# Redesigning a Helical Minibinder Against Mycothiol Acetyltransferase

## The two chains and the site

The target is bacterial mycothiol acetyltransferase, and the binder is a minibinder of 70 residues. Everything said here about structure and binding comes from computational prediction, not from measurement.

Target sequence: MLIRPAGTGDELGVATVHVRSWQAAYRGLLPDAYLDGLRPEDRAAGYNFGTSDPERIRPIVAVDGDTVRGFAAFGPSRDNTDGTDGELYAIYVHPGHWGGGYGRALITEARRLLAQRYQQAILWVLVGNDQARRFYLADGWADEGTRRTDEMFGVTVDETRFRRTLR

Starting binder sequence: SLKEEFLALLEKLNFIEIVFFRLLLREVKKVKNEEDFEKFLEKFEDYRDYFSPENFEEVREFFIKVFEER

In silico complex, binder last:
């Protein structure tokens, strides 16, 4: 397996991992018809990993040969107005490849890259997602106890914040 | 409905756009008057580069509807 920045040609693979991960993770939180209707092709069109635009976020990908198995995206903390914290925005591994070491490899590289700019980072975990919680605890993140509930037009997303020292 | 429009946006937005859409949605729901909404839209301009041009404008129009229907 190789961990690298996403580049030209990775758009559909990243979108596929995203869609399949959402279909698995948000079952029971978003309508079944909505989840079942998601198409990787529709989301891939909104990426352009081959662009020279330095302002676009580029995820890192875990690849096995030519196949994207997972990705992670990170950057400045969304809640941080002074720029002191990083954030892991998303980490997804294709559900068919959980337990293959892809998640650990992705989060290790994400932490290394975040550490270049930040001393600490945060992430948000869905309440009740015990698998994700165990994964982050094993990687040295700590549950801060801080809770966030987003009420989005009948959709409730309930999360807790984790924190980790990077350097 | 705002719910139907919200779900339609989630169908279009990629995962990066969804990250910042959720952040900004929390912010716009706290807006109480037109002066604060104008300040919110100025803040939203700082996020333009996280969205495709088309999706930026669609999200902007959605925030206007959220404010109008508050």
């Amino acid at each position: 397996m190789l961990i690298r920045p996403a580049g030209t040609g990775d758009e559909l693979g990243v979108a596929t991992v995203h869609v399949r991960s959402w279909q698995a993770a948000y079952r029971g939180l978003l309508p079944d018809a909505y989840l079942d209707g998601l198409r990787p092709e529709d989301r891939a069109a909104g990426y352009n990993f081959g662009t020279s635009d330095p302002e676009r976020i580029r995820p890192i990908v875990a690849v096995d040969g030519d196949t994207v198995r997972g990705f992670a995206a990170f950057g400045p903390s969304r809640d941080n107005t002074d720029g002191t914290d990083g954030e892991l925005y998303a980490i997804y591994v294709h559900p068919g490849h959980w337990g293959g070491g892809y998640g650990r490899a992705l989060i290790t590289e994400a932490r290394r890259l975040l550490a270049q700019r930040y001393q600490q980072a945060i992430l948000w975990v869905l309440v009740g997602n015990d698998q994700a919680r165990r994964f982050y605890l094993a990687d040295g993140w700590a549950d801060e106890g801080t809770r966030r509930t987003d009420e989005m037009f009948g959709v409730t997303v309930d999360e807790t914040r984790f924190r980790r020292t990077l350097r | 409905s705002l719910k139907e429009e919200f779900l339609a946006l989630l169908e279009k937005l990629n995962f990066i756009e969804i990250v910042f859409f959720r952040l900004l949605l929390r912010e716009v729901k706290k807006v109480k008057n037109e002066e604060d909404f104008e300040k919110f839209l100025e803040k939203f301009e700082d996020y333009r580069d996280y969205f495709s041009p088309e999706n930026f404008e669609e999200v902007r129009e959605f925030f206007i509807k959220v404010f109008e229907e508050r």

The site on the target combines three kinds of surface. Helical residues His18, Trp22, Tyr34, Asp42 and Arg43 give it aromatic and charged patches. Strand residues Phe71, Ala73, Tyr89, Arg148, Asp150 and Met152 form a floor that is greasy in places and charged in others. Loops carrying Tyr47, Glu55, Ile57, Arg78 and Phe153 border it. The binder meets this surface mainly with its helices 1 and 2, while helices 3 and 4 add contacts at the edges. Each mutant below is compared with the incumbent, the best design so far.

## Helix 1 and the charged strand

The first mutant carries proline in place of Leu7, on helix 1, and lysine in place of Arg26, on helix 2. With these mutations, the binder is predicted to bind the target far less tightly, and the incumbent stands. In the incumbent, Leu7 makes only slight contact with the target's Pro31 and Tyr34, whereas Arg26 forms salt bridges with the target's Asp79 and Asp150. The mutant has no reliably predicted placement on the target, so there are no new contacts to compare. Proline commonly disrupts a helix, which may matter here, but the pair is not separated.

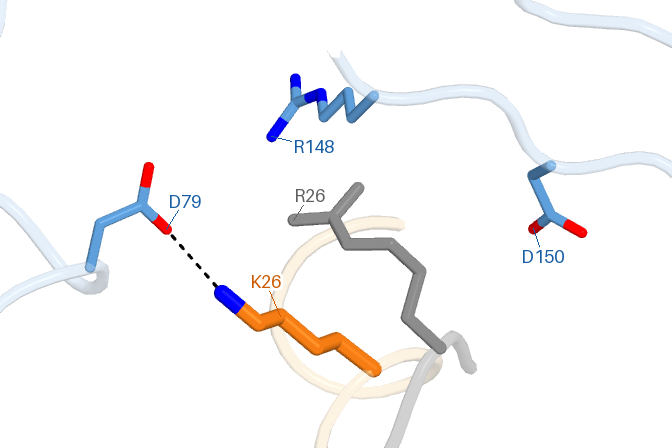
Lysine in place of the binder's Arg26, with the old side chain in gray, the new one in orange and the target's Asp79, Arg148 and Asp150 in blue. In every panel, a dashed line is a polar contact in that particular model; the text goes by what most predictions agree on, which may be fewer bonds.

## The acidic edges at helices 1 and 3

The next mutant has tyrosine in place of Glu11, on helix 1, and alanine in place of Asp49, on helix 3. Due to these mutations, the interaction is predicted to be reinforced, and the mutant becomes the incumbent. Glu11 sits near the target's Asp42, and Asp49 near its Glu55, so each places negative charge beside negative charge. Tyr11 instead lies against the target's Tyr34 and Gly37, and its side chain hydrogen-bonds to Asp42 and to the backbone of Gly37. Ala49 still touches Glu55, and its backbone now bonds to the target's Arg56. Relief of charge repulsion is a likely reason, though the two contributions cannot be told apart.

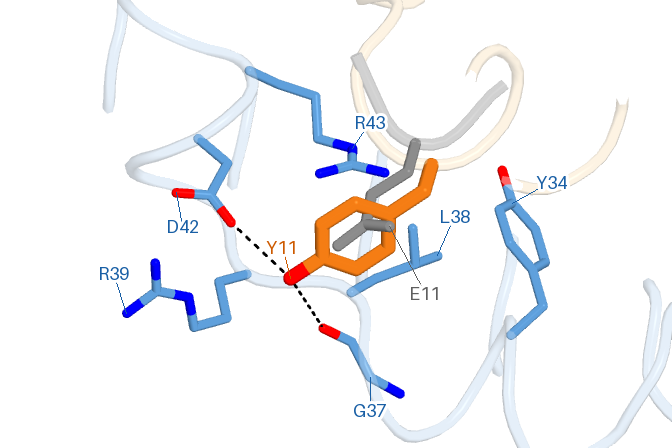
Tyrosine in place of the binder's Glu11, shown with the target's Tyr34, Gly37, Leu38, Arg39, Asp42 and Arg43.

## The outward face of helix 2

Histidine now takes the place of Leu23, on helix 2. Carrying this mutation, the binder is, in relation to the incumbent, predicted to be improved in binding, and it becomes the new incumbent. Leu23 rests against the target's Arg78, and His23 does the same. The only other listed change is a small loss, between the binder's Phe6 and the target's Val155. The contacts therefore do not explain the gain.

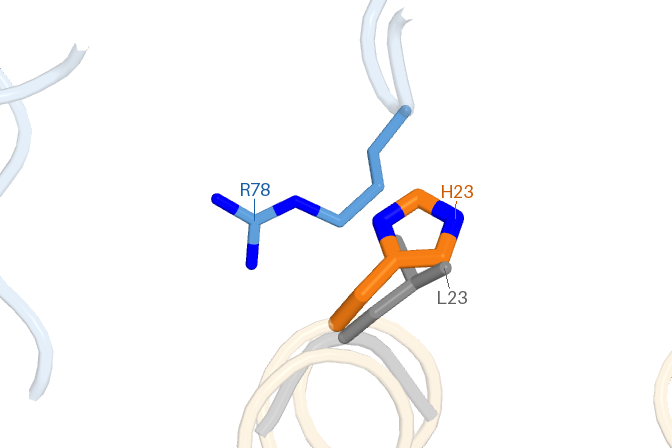
Histidine in place of the binder's Leu23, beside the target's Arg78.

Three mutations come together in the next mutant: tryptophan in place of Leu13, in the loop after helix 1; valine in place of Ile18, on helix 2; and tryptophan in place of Phe62, on helix 4. Predicted binding of the target after these mutations deteriorates severely, and the incumbent is kept. There, the backbone of Leu13 bonds to the target's Arg43, Ile18 lies against its Trp22, and Phe62 covers its Phe153. The mutant's position on the target cannot be predicted with confidence, so nothing shows which substitution does the damage.

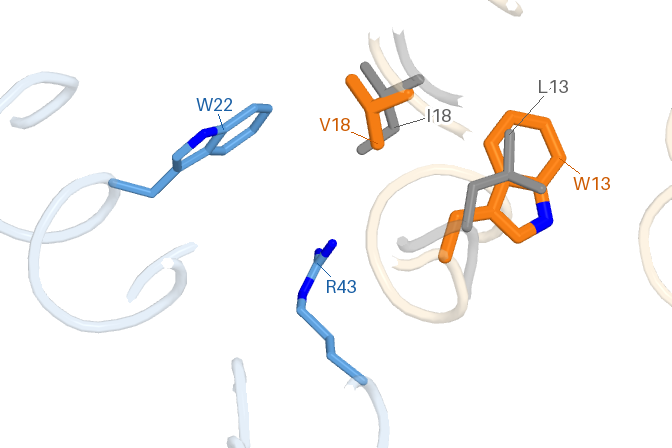
Valine in place of the binder's Ile18 and tryptophan in place of its Leu13, near the target's Trp22 and Arg43.

Tryptophan in place of Ile16, near the start of helix 2, is tried alone. With it, the binder is predicted to bind the target less tightly, and the incumbent stands. Ile16 nestles against the target's Tyr47 and Ile57. Trp16 keeps Tyr47 and reaches Phe49 and Pro59, but gives up Ile57. The larger side chain probably fits this spot poorly, even though it touches more residues.

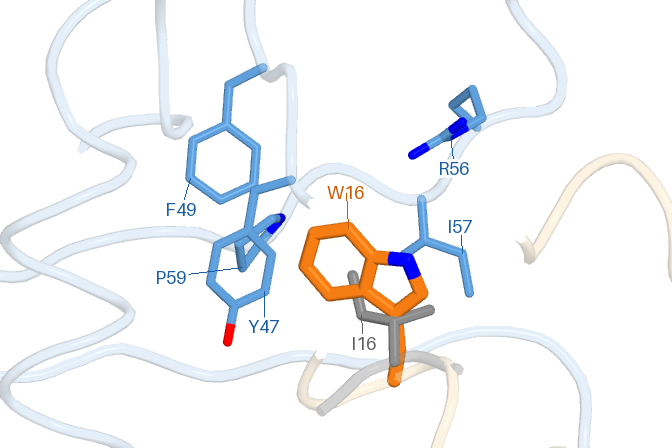
Tryptophan in place of the binder's Ile16, among the target's Tyr47, Phe49, Arg56, Ile57 and Pro59.

One turn further along helix 2, aspartate replaces Phe20. Due to this mutation, the interaction is predicted to be severely undermined, and the incumbent remains. Phe20 lies against the target's Ile57, Arg78 and Tyr89. With Asp20, no dependable placement of the binder is predicted. A small charged group is likely a poor substitute for an aromatic ring in these largely nonpolar surroundings.

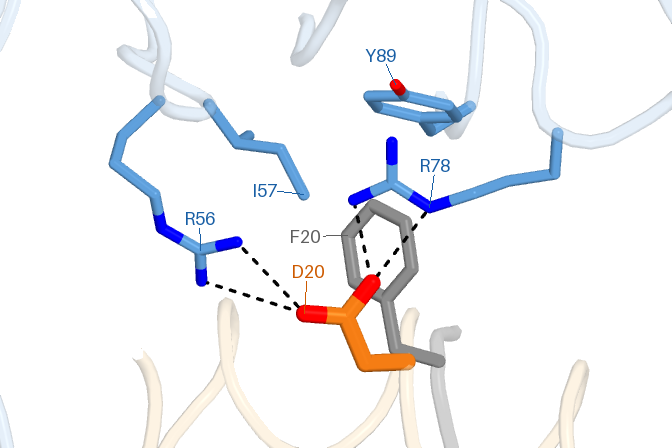
Aspartate in place of the binder's Phe20, near the target's Arg56, Ile57, Arg78 and Tyr89.

## The charged strand and its neighbors

The next mutant carries phenylalanine in place of Lys3, on helix 1, and tyrosine in place of Arg26. Carrying these mutations, the binder is, in relation to the incumbent, predicted to be essentially unchanged in binding, and they are not carried forward. Phe3 keeps the contact of Lys3 with the target's Phe153 and adds Pro31. Tyr26 still touches the target's Arg148 but loses the salt bridge of Arg26 with Asp150. Elsewhere, three binder side chains gain hydrogen bonds: Arg22 to the target's own Tyr26, His23 to the backbone of Arg78, and Lys29 to the backbone of Thr149. These gains may offset the lost salt bridge.

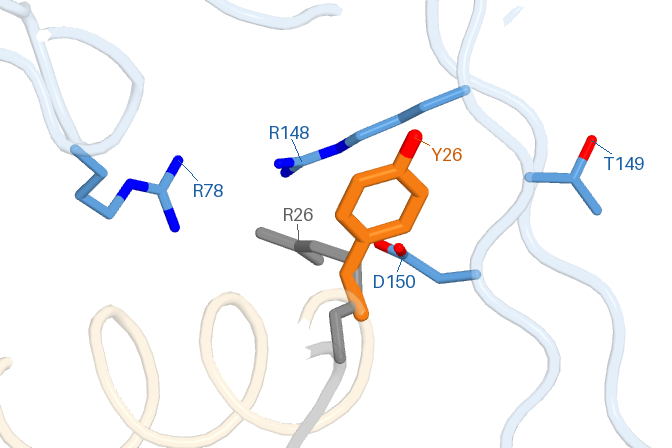
Tyrosine in place of the binder's Arg26, with the target's Arg78, Arg148, Thr149 and Asp150.

Methionine in place of Asn14, in the loop before helix 2, is combined with tyrosine in place of Arg22, on that helix. Predicted binding of the target after these mutations deteriorates sharply, and the incumbent is retained. The side chain of Asn14 hydrogen-bonds to the backbone of the target's Gly46, while Arg22 forms salt bridges with its Asp150 and Glu159. Met14 keeps only nonpolar contact with Gly46 and Tyr47, and Tyr22 touches Met152 instead. The binder's Arg26 picks up Glu159, but the backbone bond from Phe15 to the target's Tyr47 disappears. Loss of polar and charged partners is a plausible cause, shared between the two positions.

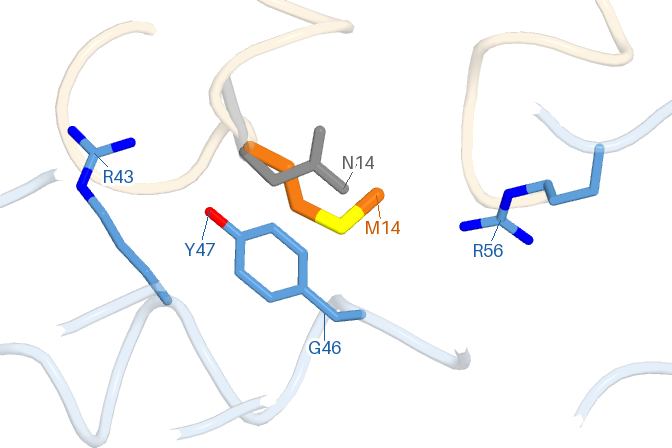
Methionine in place of the binder's Asn14, near the target's Arg43, Gly46, Tyr47 and Arg56.

Glutamine then replaces Val19, on helix 2. With this mutation, the binder is predicted to bind the target far less tightly, and the incumbent stands. Val19 rests against the target's Arg78 and Tyr89 while its backbone bonds to Arg78. Gln19 keeps the backbone bond but loses the side-chain contacts. A polar side chain probably sits badly where a compact nonpolar one is covered.

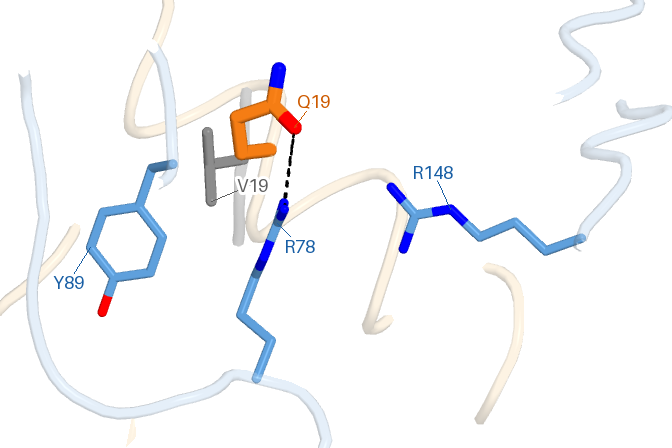
Glutamine in place of the binder's Val19, beside the target's Arg78, Tyr89 and Arg148.

At the far end of helix 2, glutamine replaces Lys29. Due to this mutation, the interaction is predicted to be essentially undisturbed, and the incumbent is kept. Both side chains hydrogen-bond to the backbone of the target's Glu151. The shared bond suggests that the positive charge of lysine adds little here.

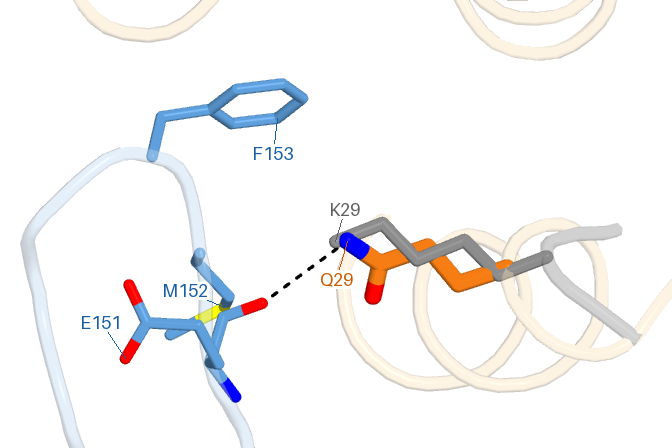
Glutamine in place of the binder's Lys29, near the target's Glu151, Met152 and Phe153.

## Helix 2, from the Ile57 loop to Arg78

Position 16 is revisited with leucine in place of Ile16. Carrying this mutation, the binder is, in relation to the incumbent, predicted to be about equal in binding, and the incumbent remains. Leu16 keeps the contact with the target's Ile57 but loses Tyr47. Leucine and isoleucine are close in size and polarity, which fits the small effect.

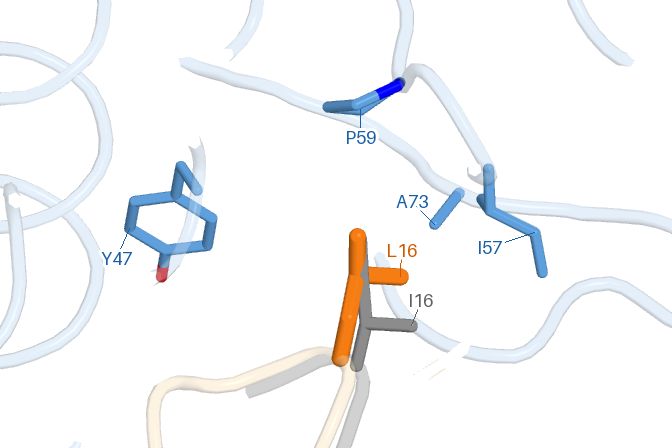
Leucine in place of the binder's Ile16, with the target's Tyr47, Ile57, Pro59 and Ala73.

Methionine next takes the place of Arg26, by itself. Predicted binding of the target after this mutation deteriorates, and the incumbent stands. Met26 still lies against the target's Arg148 and Asp150, but it cannot form the salt bridge that Arg26 makes with Asp150. Loss of that charge pairing is the likeliest reason. The earlier tyrosine at this position loses it too without a predicted penalty, but there Lys3 is also changed.

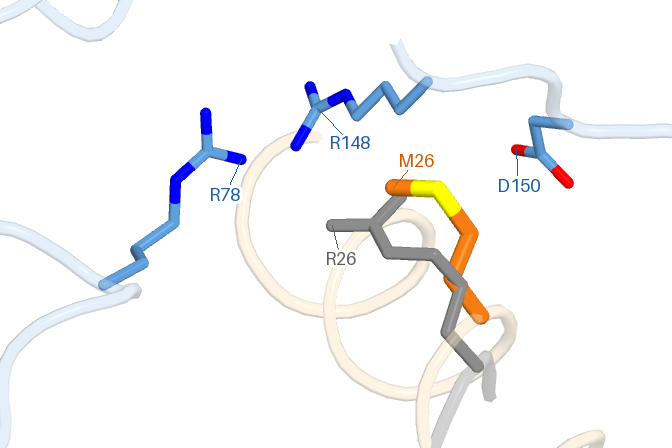
Methionine in place of the binder's Arg26, near the target's Arg78, Arg148 and Asp150.

Three mutations on helix 2 follow together: threonine in place of Ile18, proline in place of His23 and phenylalanine in place of Leu24. With them, the binder is predicted to bind the target far less tightly, and the incumbent is kept. Thr18 loses the contact of Ile18 with the target's Trp22. Pro23 still touches Arg78, and position 24 has no lasting target contact before or after. Proline within a helix may again be harmful, but the three effects cannot be separated.

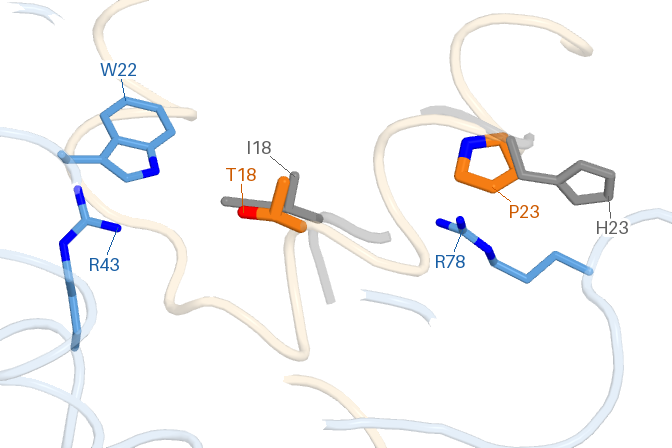
Threonine in place of the binder's Ile18 and proline in place of its His23, with the target's Trp22, Arg43 and Arg78.

## Helix 3 beside the Glu55 loop

On helix 3, glutamine replaces Tyr50. Due to this mutation, the interaction is predicted to be reinforced, and the mutant becomes the incumbent. Tyr50 makes nonpolar contact with the target's Ile57. The side chain of Gln50 instead hydrogen-bonds to the backbone of Glu55 and Ile57. These polar bonds to the loop probably account for the gain.

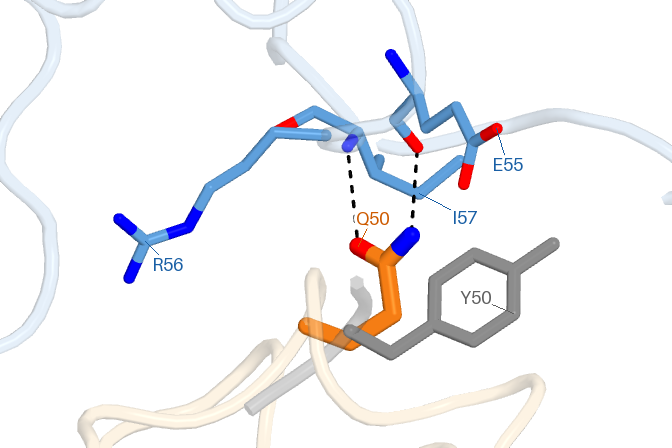
Glutamine in place of the binder's Tyr50, beside the target's Glu55, Arg56 and Ile57.

## Helix 1 and the start of helix 2

The next mutant combines phenylalanine in place of Leu7, alanine in place of Phe15 and glutamine in place of Lys29. Carrying these mutations, the binder is, in relation to the incumbent, predicted to be improved in binding, and it becomes the new incumbent. Phe7 extends the contact of Leu7 with the target's Pro31 to Tyr34 and Val155. Ala15 gives up Ala73, Ala90 and Tyr92 but keeps His18, Phe71 and the backbone bond to Tyr47. Nearby, the binder's Leu10 gains Trp22 and its Tyr11 gains a hydrogen bond to Arg39. Gln29 has no lasting contact, and the same mutation alone made little difference earlier. The wider reach of Phe7 may help, but its share cannot be separated from that of Ala15.

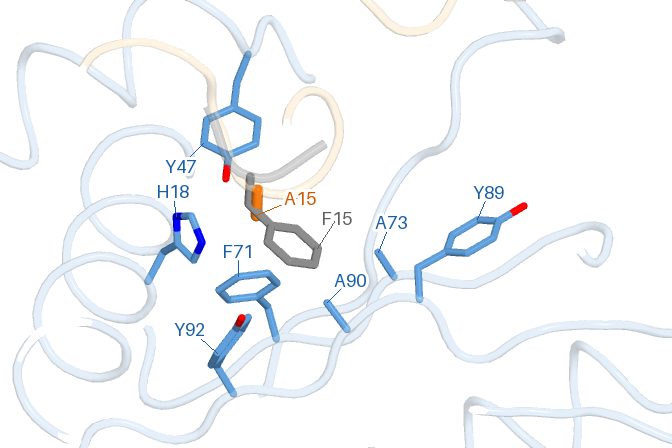
Alanine in place of the binder's Phe15, among the target's His18, Tyr47, Phe71, Ala73, Tyr89, Ala90 and Tyr92.

Leucine in place of Ile18 is then tested alone. Predicted binding of the target after this mutation remains comparable, and the incumbent stands. Both side chains lie against the target's Trp22. Their similar size and polarity fit the result.

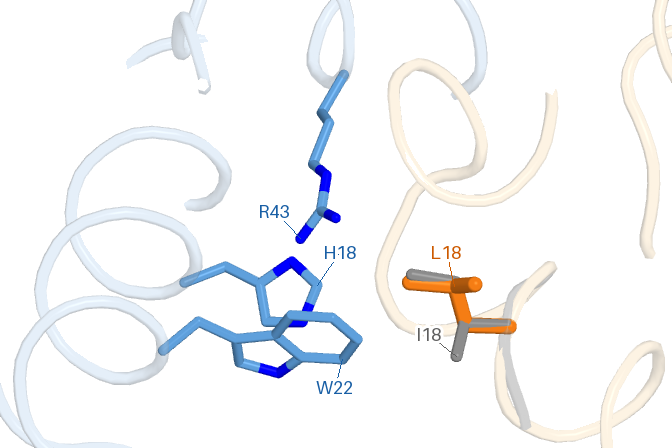
Leucine in place of the binder's Ile18, near the target's His18, Trp22 and Arg43.

Another mutant carries leucine in place of Ala15, valine in place of Ile16 and lysine in place of Arg26. With these mutations, the binder is predicted to bind the target less tightly, and the incumbent is kept. Leu15 adds contacts with the target's Trp22, Ala90 and Tyr92. Val16 loses Pro59, and Lys26 keeps the salt bridge with Asp150 but no longer lies against Arg148. Extra contact at position 15 evidently does not rescue the combination, and the smaller reach of Val16 and Lys26 may contribute.

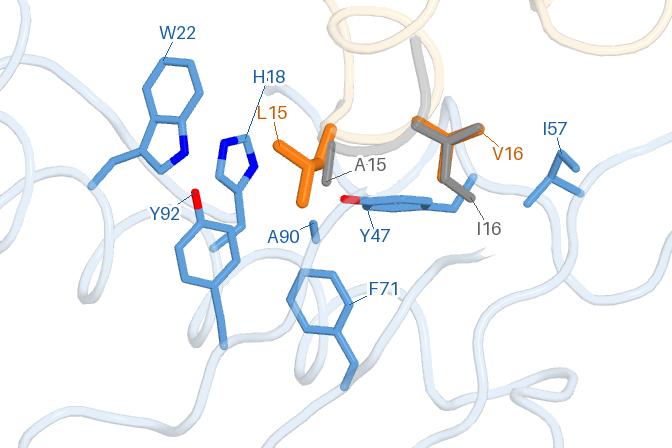
Leucine in place of the binder's Ala15 and valine in place of its Ile16, with the target's His18, Trp22, Tyr47, Ile57, Phe71, Ala90 and Tyr92.

## The final complex

The best design is the incumbent left standing after this last comparison. It differs from the start at positions 7, 11, 15, 23, 29, 49 and 50, and is predicted to bind far more tightly than the starting design.

Final binder sequence: SLKEEFFALLYKLNAIEIVFFRHLLREVQKVKNEEDFEKFLEKFEDYRAQFSPENFEEVREFFIKVFEER

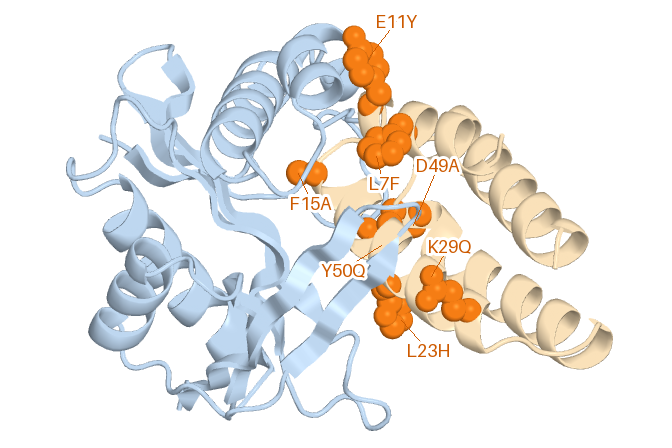
The whole final complex, with the target in pale blue, the binder in pale orange and the side chains that differ from the start as orange spheres.

## What this target wants from a binder

The predictions favor a nonpolar core on helix 2. Position 20 calls for an aromatic side chain rather than aspartate, and position 19 for a compact nonpolar one rather than glutamine. Position 16 accepts isoleucine or leucine but not tryptophan, and position 18 accepts isoleucine or leucine against the target's Trp22.

Around that core, charge and polarity need matching. Arginine at position 26 is favored over methionine, probably for its salt bridge with the target's Asp150. Arg22 and Asn14 also make polar contacts worth keeping, although they are only tested together. Near the target's acidic Asp42 and Glu55, tyrosine at position 11 and alanine at position 49 are favored as a pair over acidic residues. Glutamine at position 50 suits the loop backbone, and histidine at position 23 is favored for reasons the contacts leave open. Position 29 tolerates either lysine or glutamine.

On helix 1, phenylalanine at position 7 is favored in company with alanine at position 15, so neither is proven alone. Proline within helix 1 or helix 2 is best avoided, with the caution that it appears only alongside other mutations. The broader lesson is that more contact is not always better: a side chain has to suit its surroundings in size, polarity and charge.